# Designing a minibinder against a nuclear transport factor 2 family protein

Target, a nuclear transport factor 2 family protein: MDTEKPQLEAMVNEYFQGLHTGDANRLAPLFHRDCVLKAPDLRRTLDEWLADVTTRPIPAHIGHPENYRILRVELAGSQAMVKVACPLPHGNFIDYLGFLKEDGVWKIVNKMYAPVTT

Starting binder, 67 residues: GMTKAERYQRWGELKELYVAAEGQWLDAKARAAAGEDTPEIQQLIRDLRAEQQQLAAQMGELNLPIH

Backbone model:
């Protein structure tokens, strides 16, 4: 039971590193094939999003600070929500990452996010 | 101000400039790593990184949900 939260946090840390380095190969395994990425007025398939990750400003290339943070982890059996902050070079975002555990494997099945203003 | 369509068009223009600057930056870094590590190439690397930073900031000003 107590091992699920560290697993989810490890996956989210890999998510941060995939974003930071623009590495679709690190990101893809974290996500369920059917994951939909959702923002106001924008819906993307996983493949569309992964292509975008590699063709936009890559934080590591420009020395962007790694200020990504896990804000909240809510676990309920085979489902979880992890809320994170992603201050990226091209925007500051809050993500609600929805996870399901299927056949013993956690995957992100939903990424819902919006830009934040300070 | 700009419409949503105009902001996406401008994003595309800035992305093309960013990709070009990134490519030149990667090339300059590869040259330095291969033995051409001169003060001039190091300055070029810094200038190209600054260009990438400026372009990323301009893309961020469009306030599009590209995450």
């Amino acid at each position: 039971m107590d091992t699920e939260k560290p697993q989810l946090e490890a996956m989210v840390n890999e998510y941060f590193q995939g974003l930071h380095t623009g590495d679709a190969n690190r990101l893809a395994p974290l996500f369920h094939r059917d994951c939909v990425l959702k923002a106001p007025d924008l819906r993307r398939t996983l493949d569309e999003w992964l292509a975008d990750v590699t063709t936009r400003p890559i934080p590591a290339h420009i020395g962007h600070p790694e200020n990504y943070r896990i804000l909240r982890v809510e676990l309920a059996g085979s489902q979880a929500m992890v809320k994170v902050a992603c201050p990226l070079p091209h925007g500051n975002f809050i993500d609600y990452l929805g996870f399901l555990k299927e056949d013993g494997v956690w995957k992100i099945v939903n990424k819902m996010y919006a830009p934040v203003t300070t | 101000g700009m419409t949503k369509a105009e902001r996406y068009q401008r994003w595309g223009e800035l992305k093309e400039l960013y990709v070009a600057a990134e490519g030149q930056w990667l090339d300059a870094k590869a040259r330095a790593a291969a033995g051409e590590d001169t003060p001039e190439i190091q300055q070029l690397i810094r200038d190209l990184r600054a260009e990438q930073q400026q372009l990323a900031a301009q893309m961020g000003e469009l306030n599009l949900p590209i995450h």

The binder's two helices lie against the target stretch from Thr55 to Ile62, with further contacts at target Pro89 and His90. Its C-terminal tail reaches a pocket lined by target residues including Phe93, Asp95, Lys111 and Tyr113.

All structures and outcomes here are a model's predictions, not laboratory measurements. Each candidate is built on and compared with the baseline, the best design so far, and every swap is in the binder.

## 1. V19Q and Q53R

Binder Val19, on helix 1, grazes target Thr55, while Gln53, on helix 2, packs against target Ile62 and hydrogen-bonds to its backbone. The pair is predicted to improve binding and becomes the baseline. The new Gln19 bonds to the Thr55 backbone, Arg53 keeps the Ile62 contacts, and binder Arg49 gains a bond to the target Ala60 backbone. Added hydrogen bonding may help, though this candidate cannot separate the swaps.

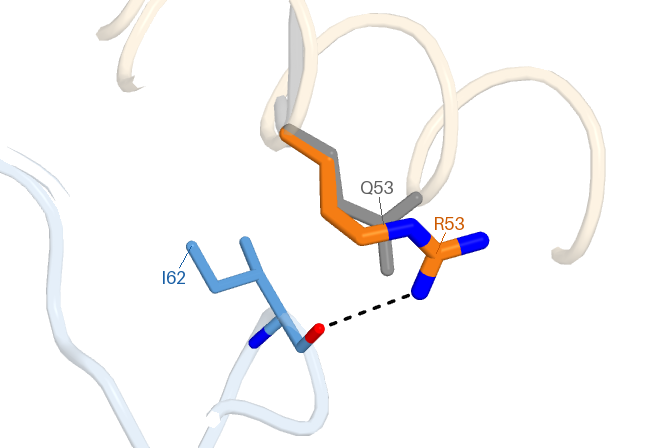
Q53R beside target Ile62, with the old side chain gray, the new one orange and the target blue. Each close-up shows one of several predicted models, with close polar atoms joined by dashes; some don't hold up in repeat predictions, and the text doesn't count them.

## 2. H67T

The binder's terminal His67 fills the pocket, hydrogen-bonding to target Tyr15 and Asp95. Threonine is predicted to destabilize the complex. It loses those bonds and packs only against target Phe93 and Tyr113, probably leaving the pocket underfilled.

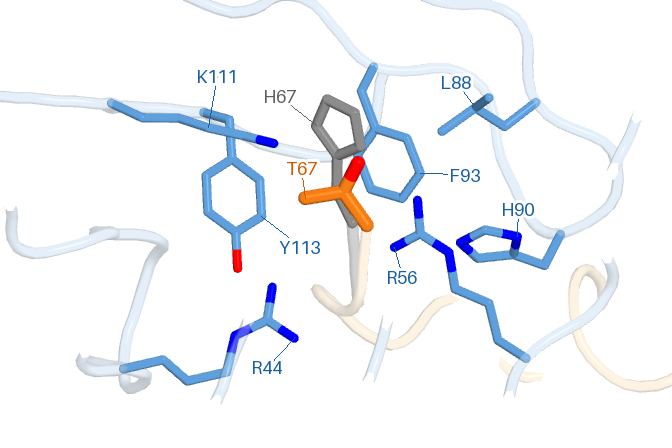
H67T among target residues including Phe93, Lys111 and Tyr113.

## 3. W25Y and Q52V

Binder Trp25, on helix 1, rests on target His61, and Gln52, on helix 2, on target Ile62. This candidate is inferior by the score. Val52 still meets Ile62, but Tyr25 hardly reaches His61, and binder Arg49 loses its bonds to the target backbone. Poorer coverage of His61 may contribute.

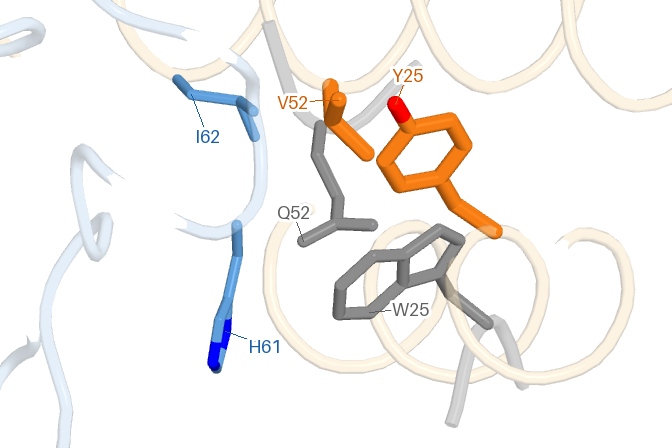
Q52V and W25Y with target His61 and Ile62.

## 4. P65S

In the binder's tail, Pro65 lies against target Ala39 and Leu42, its backbone bonded to target Tyr113. The predicted effect is negative. Serine keeps the bond but loses the packing, suggesting that proline's rigid, nonpolar ring helps seat the tail.

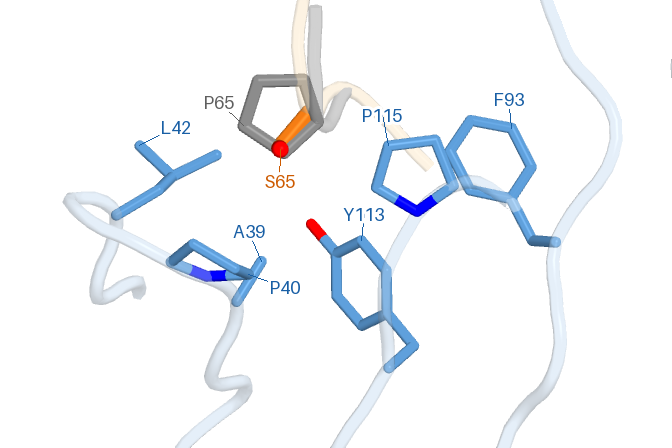
P65S near target Ala39, Leu42 and Tyr113.

## 5. W25H and M59Y

Binder Trp25 covers target His61, and Met59, on helix 2, touches target Pro57. Together the swaps are predicted to impair binding. Tyr59 adds contact with target His90, but His25 only brushes His61 and binder Arg49 loses its bonds to the target backbone. The losses may outweigh the gain, though neither swap is isolated.

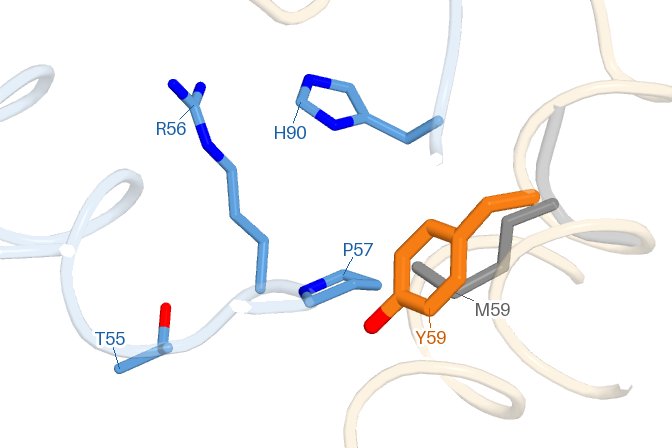
M59Y with target Thr55, Arg56, Pro57 and His90.

## 6. R49V

Binder Arg49, on helix 2, bonds to the backbones of target Ala60 and His61 and leans on Ile62. The predicted effect is neutral, so the baseline stays. Valine retains only the Ile62 packing, which implies that these hydrogen bonds contribute little.

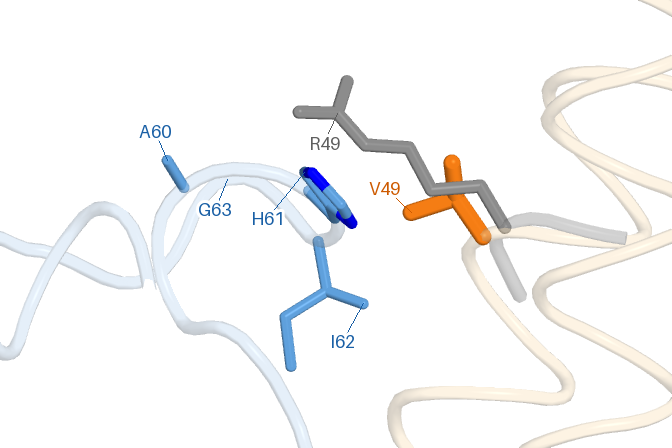
R49V alongside target Ala60 through Gly63.

## 7. W25F and P65A

Binder Trp25 contacts target His61, while Pro65 contacts target Ala39 and Leu42. The combination is predicted to destabilize the complex. Phe25 holds on to His61, whereas Ala65 trades proline's packing partners for target Pro115. Given the serine result, losing proline is the likelier cause.

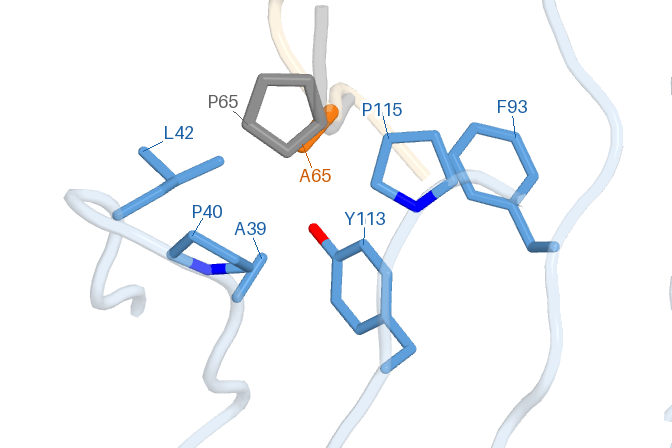
P65A near target Ala39, Leu42, Tyr113 and Pro115.

## 8. R53Q

This swap returns binder Arg53, which packs against target Ile62 and bonds to its backbone, to glutamine. Predicted binding is about unchanged, and the baseline keeps arginine. Glutamine makes the same Ile62 contacts. Because this candidate differs from the start only by V19Q, that swap probably accounts for the gain in candidate 1.

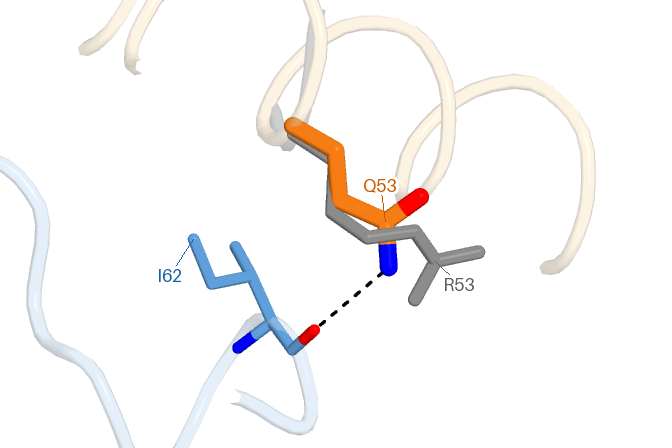
R53Q beside target Ile62.

## 9. A57G

Binder Ala57, on helix 2, sits at the fringe of the interface, just brushing target Pro89. By the score, glycine is level with the baseline, and it is not adopted. Contact remains marginal, so the alanine methyl group appears dispensable.

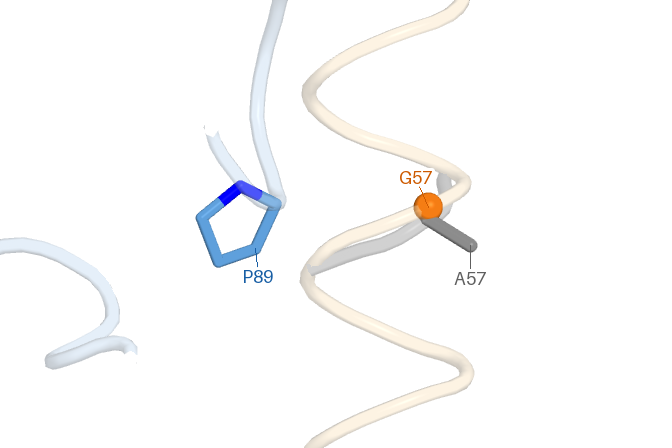
A57G next to target Pro89.

## 10. A57W

The same binder alanine, in faint contact with target Pro89, now becomes tryptophan. The swap is predicted to leave stability much the same, and alanine stays. Even this large ring scarcely meets Pro89, suggesting that the position offers little to grip. A new salt bridge between binder Lys15 and target Asp52 brings no evident benefit.

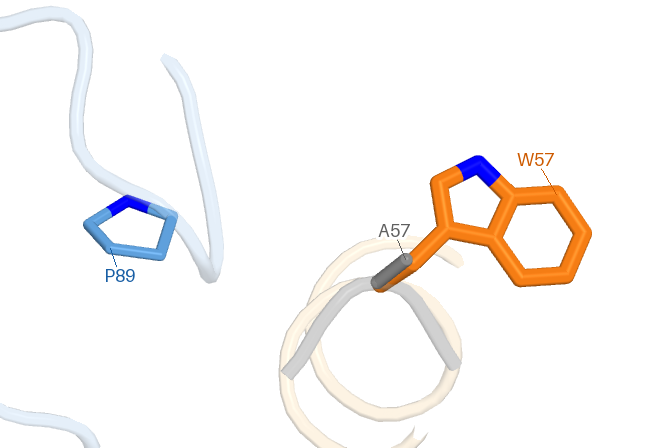
A57W next to target Pro89.

## 11. Y18L and H67R

Binder Tyr18, on helix 1, lies against target Pro57 and bonds to the Ile58 backbone, while binder His67 occupies the pocket. The predicted effect is strongly negative. Leu18 still packs but loses the bond, and binder Lys15 and Gln19 lose theirs to target Thr55. Arg67 forms a salt bridge with target Asp95, yet sits near the target's positive Arg56 and Lys111. Repulsion and lost hydrogen bonds plausibly combine, in unknown proportion.

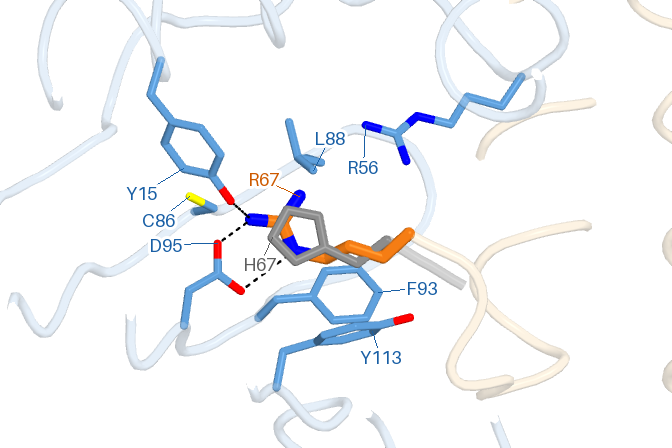
H67R among target residues including Tyr15, Arg56 and Asp95.

## 12. E22D and W25F

On binder helix 1, Glu22 hydrogen-bonds to target His61 and Trp25 packs against it. These swaps are predicted to stabilize the complex, and both enter the baseline. Asp22 keeps the bond and adds packing, Phe25 maintains contact, and binder Leu26 now touches His61 too. The smaller side chains may let the helix fit more snugly, though neither can be credited alone.

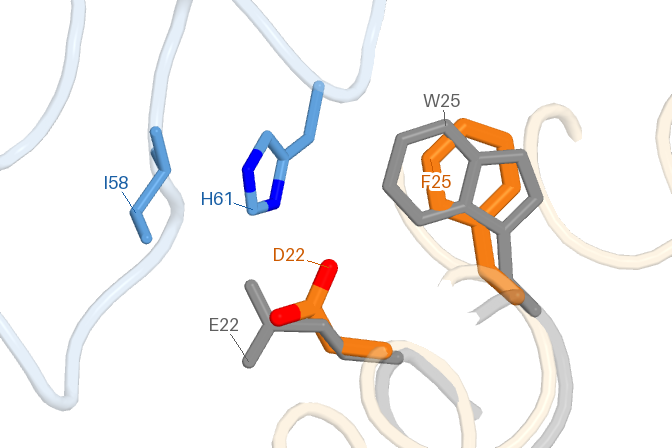
E22D and W25F with target Ile58 and His61.

## 13. M59E and H67Y

Binder Met59 rests on target Pro57, and His67 bonds to target Asp95 inside the pocket. The result is inferior by the score. Tyr67 preserves most pocket contacts but loses the backbone bond to target Lys111. Glu59 leaves Pro57 for target His90, which binder Trp11 no longer touches. Either a charge beside nonpolar Pro57 or a bulkier ring in the pocket could be responsible.

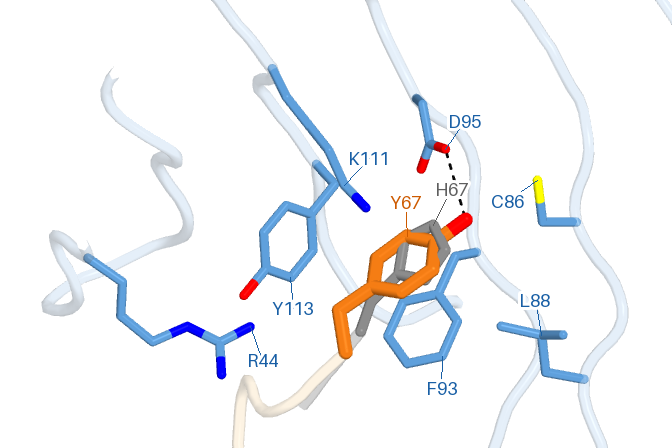
H67Y among target residues including Phe93, Asp95 and Lys111.

## 14. R49W and H67M

Binder Arg49 engages target Ile62 and the His61 backbone, while His67 has bonds to target Asp95 and Lys111. The pair is predicted to impair binding. Met67 retains much of the pocket packing but neither of those bonds. Trp49 bonds to the Ile62 backbone instead, and binder Phe25 loses its packing against His61. Missing polar contacts in the pocket are a plausible cause, as is the disturbance around His61.

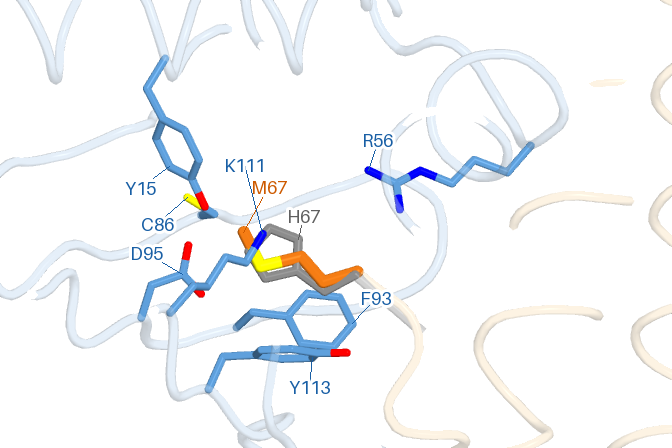
H67M among target residues including Asp95, Lys111 and Tyr113.

## 15. K15R and R53T

Binder Lys15, on helix 1, touches target Thr55, and Arg53 holds target Ile62. The predicted effect is negligible, so neither swap is kept. Arg15 gains a salt bridge with target Asp52, while Thr53 nearly lets go of Ile62 and binder Gln19 loses its Thr55 bond. The gain and losses may cancel.

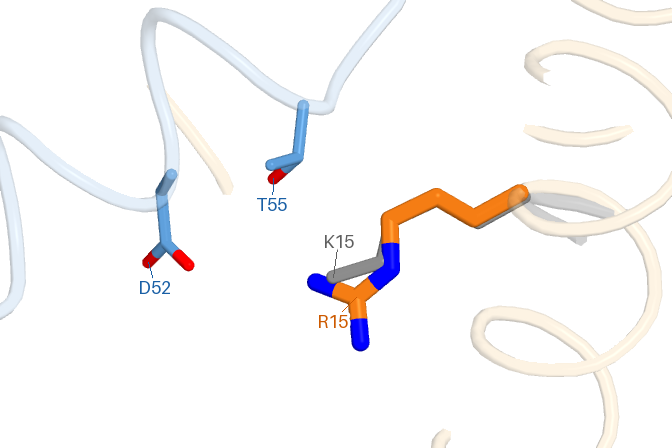
K15R with target Asp52 and Thr55.

## 16. Q52M

Binder Gln52 places a polar side chain against target Ile62. Methionine is superior by the score and joins the baseline. It touches the same residue, so the contacts alone do not explain the gain. A long, flexible, nonpolar chain probably suits isoleucine better; the valine in candidate 3 is shorter and comes with another swap.

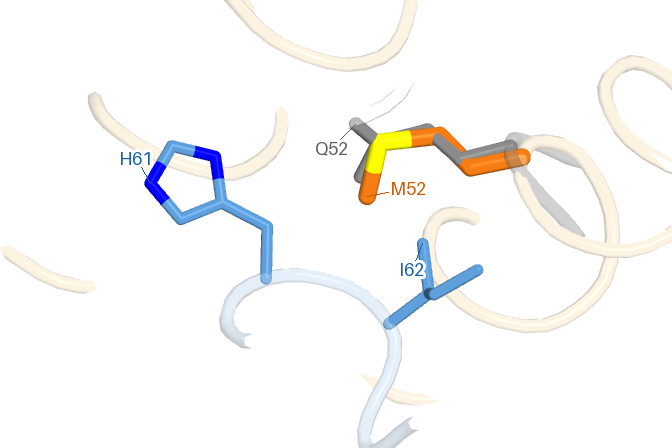
Q52M beside target His61 and Ile62.

## 17. F25N

Binder Phe25 sets its ring against target His61. Swapping it for asparagine is predicted to destabilize the complex. Asn25 makes only glancing contact, and binder Tyr18 loses its packing against target Arg56. A small polar amide seems unable to replace the broad nonpolar face.

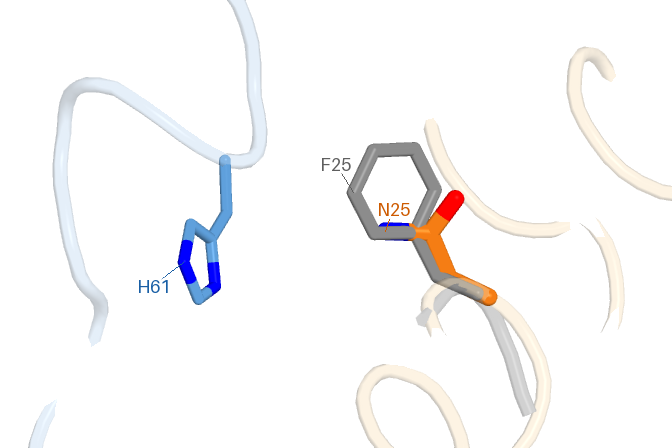
F25N beside target His61.

## 18. K4H and F25I

Binder Lys4, early in helix 1, only skims target Asp41, while Phe25 covers target His61. This candidate is predicted to impair binding severely. Neither new residue keeps a steady contact, binder Asp22 and Leu26 stop packing against His61, and binder Arg49 comes off target Ile62. The spread of losses points toward the branched Ile25, though K4H may share the cost.

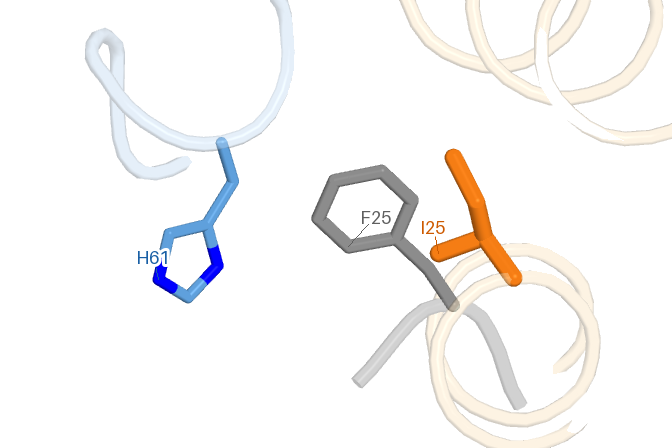
F25I beside target His61.

## The final design

Candidate 16 is the best overall. It carries V19Q, E22D, W25F, Q52M and Q53R, is far superior to the start by the score, and has a confidently predicted interface.

Final binder: GMTKAERYQRWGELKELYQAADGQFLDAKARAAAGEDTPEIQQLIRDLRAEMRQLAAQMGELNLPIH

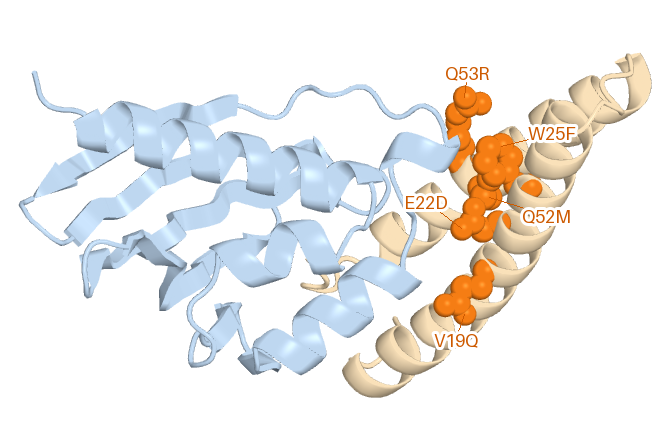
The final complex, with the target pale blue, the binder pale orange and side chains that differ from the start as orange spheres.

## What this target wants from a binder

In the binder's tail, the predictions favor Pro65 against target Ala39 and Leu42, and His67 in the pocket, where a compact polar ring can both pack and bond to target Asp95. Threonine at 67 is unfavorable alone, as are arginine, tyrosine and methionine in their paired swaps.

Around target His61, they favor binder Asp22 together with a nonpolar aromatic ring, Phe25, supported by Leu26. Target Ile62 appears to prefer a long nonpolar partner, binder Met52. Binder Gln19 and Tyr18 supply hydrogen bonds to the target backbone at Thr55 and Ile58, and binder Met59 offers nonpolar contact to target Pro57, although Tyr18 and Met59 are changed only in pairs.

Binder positions 15, 49, 53 and 57 look more tolerant, and extra salt bridges to target Asp52 show no net predicted gain. The predictions argue against removing the tail's proline, underfilling the pocket or adding positive charge there, and putting a polar or nonaromatic side chain at binder position 25.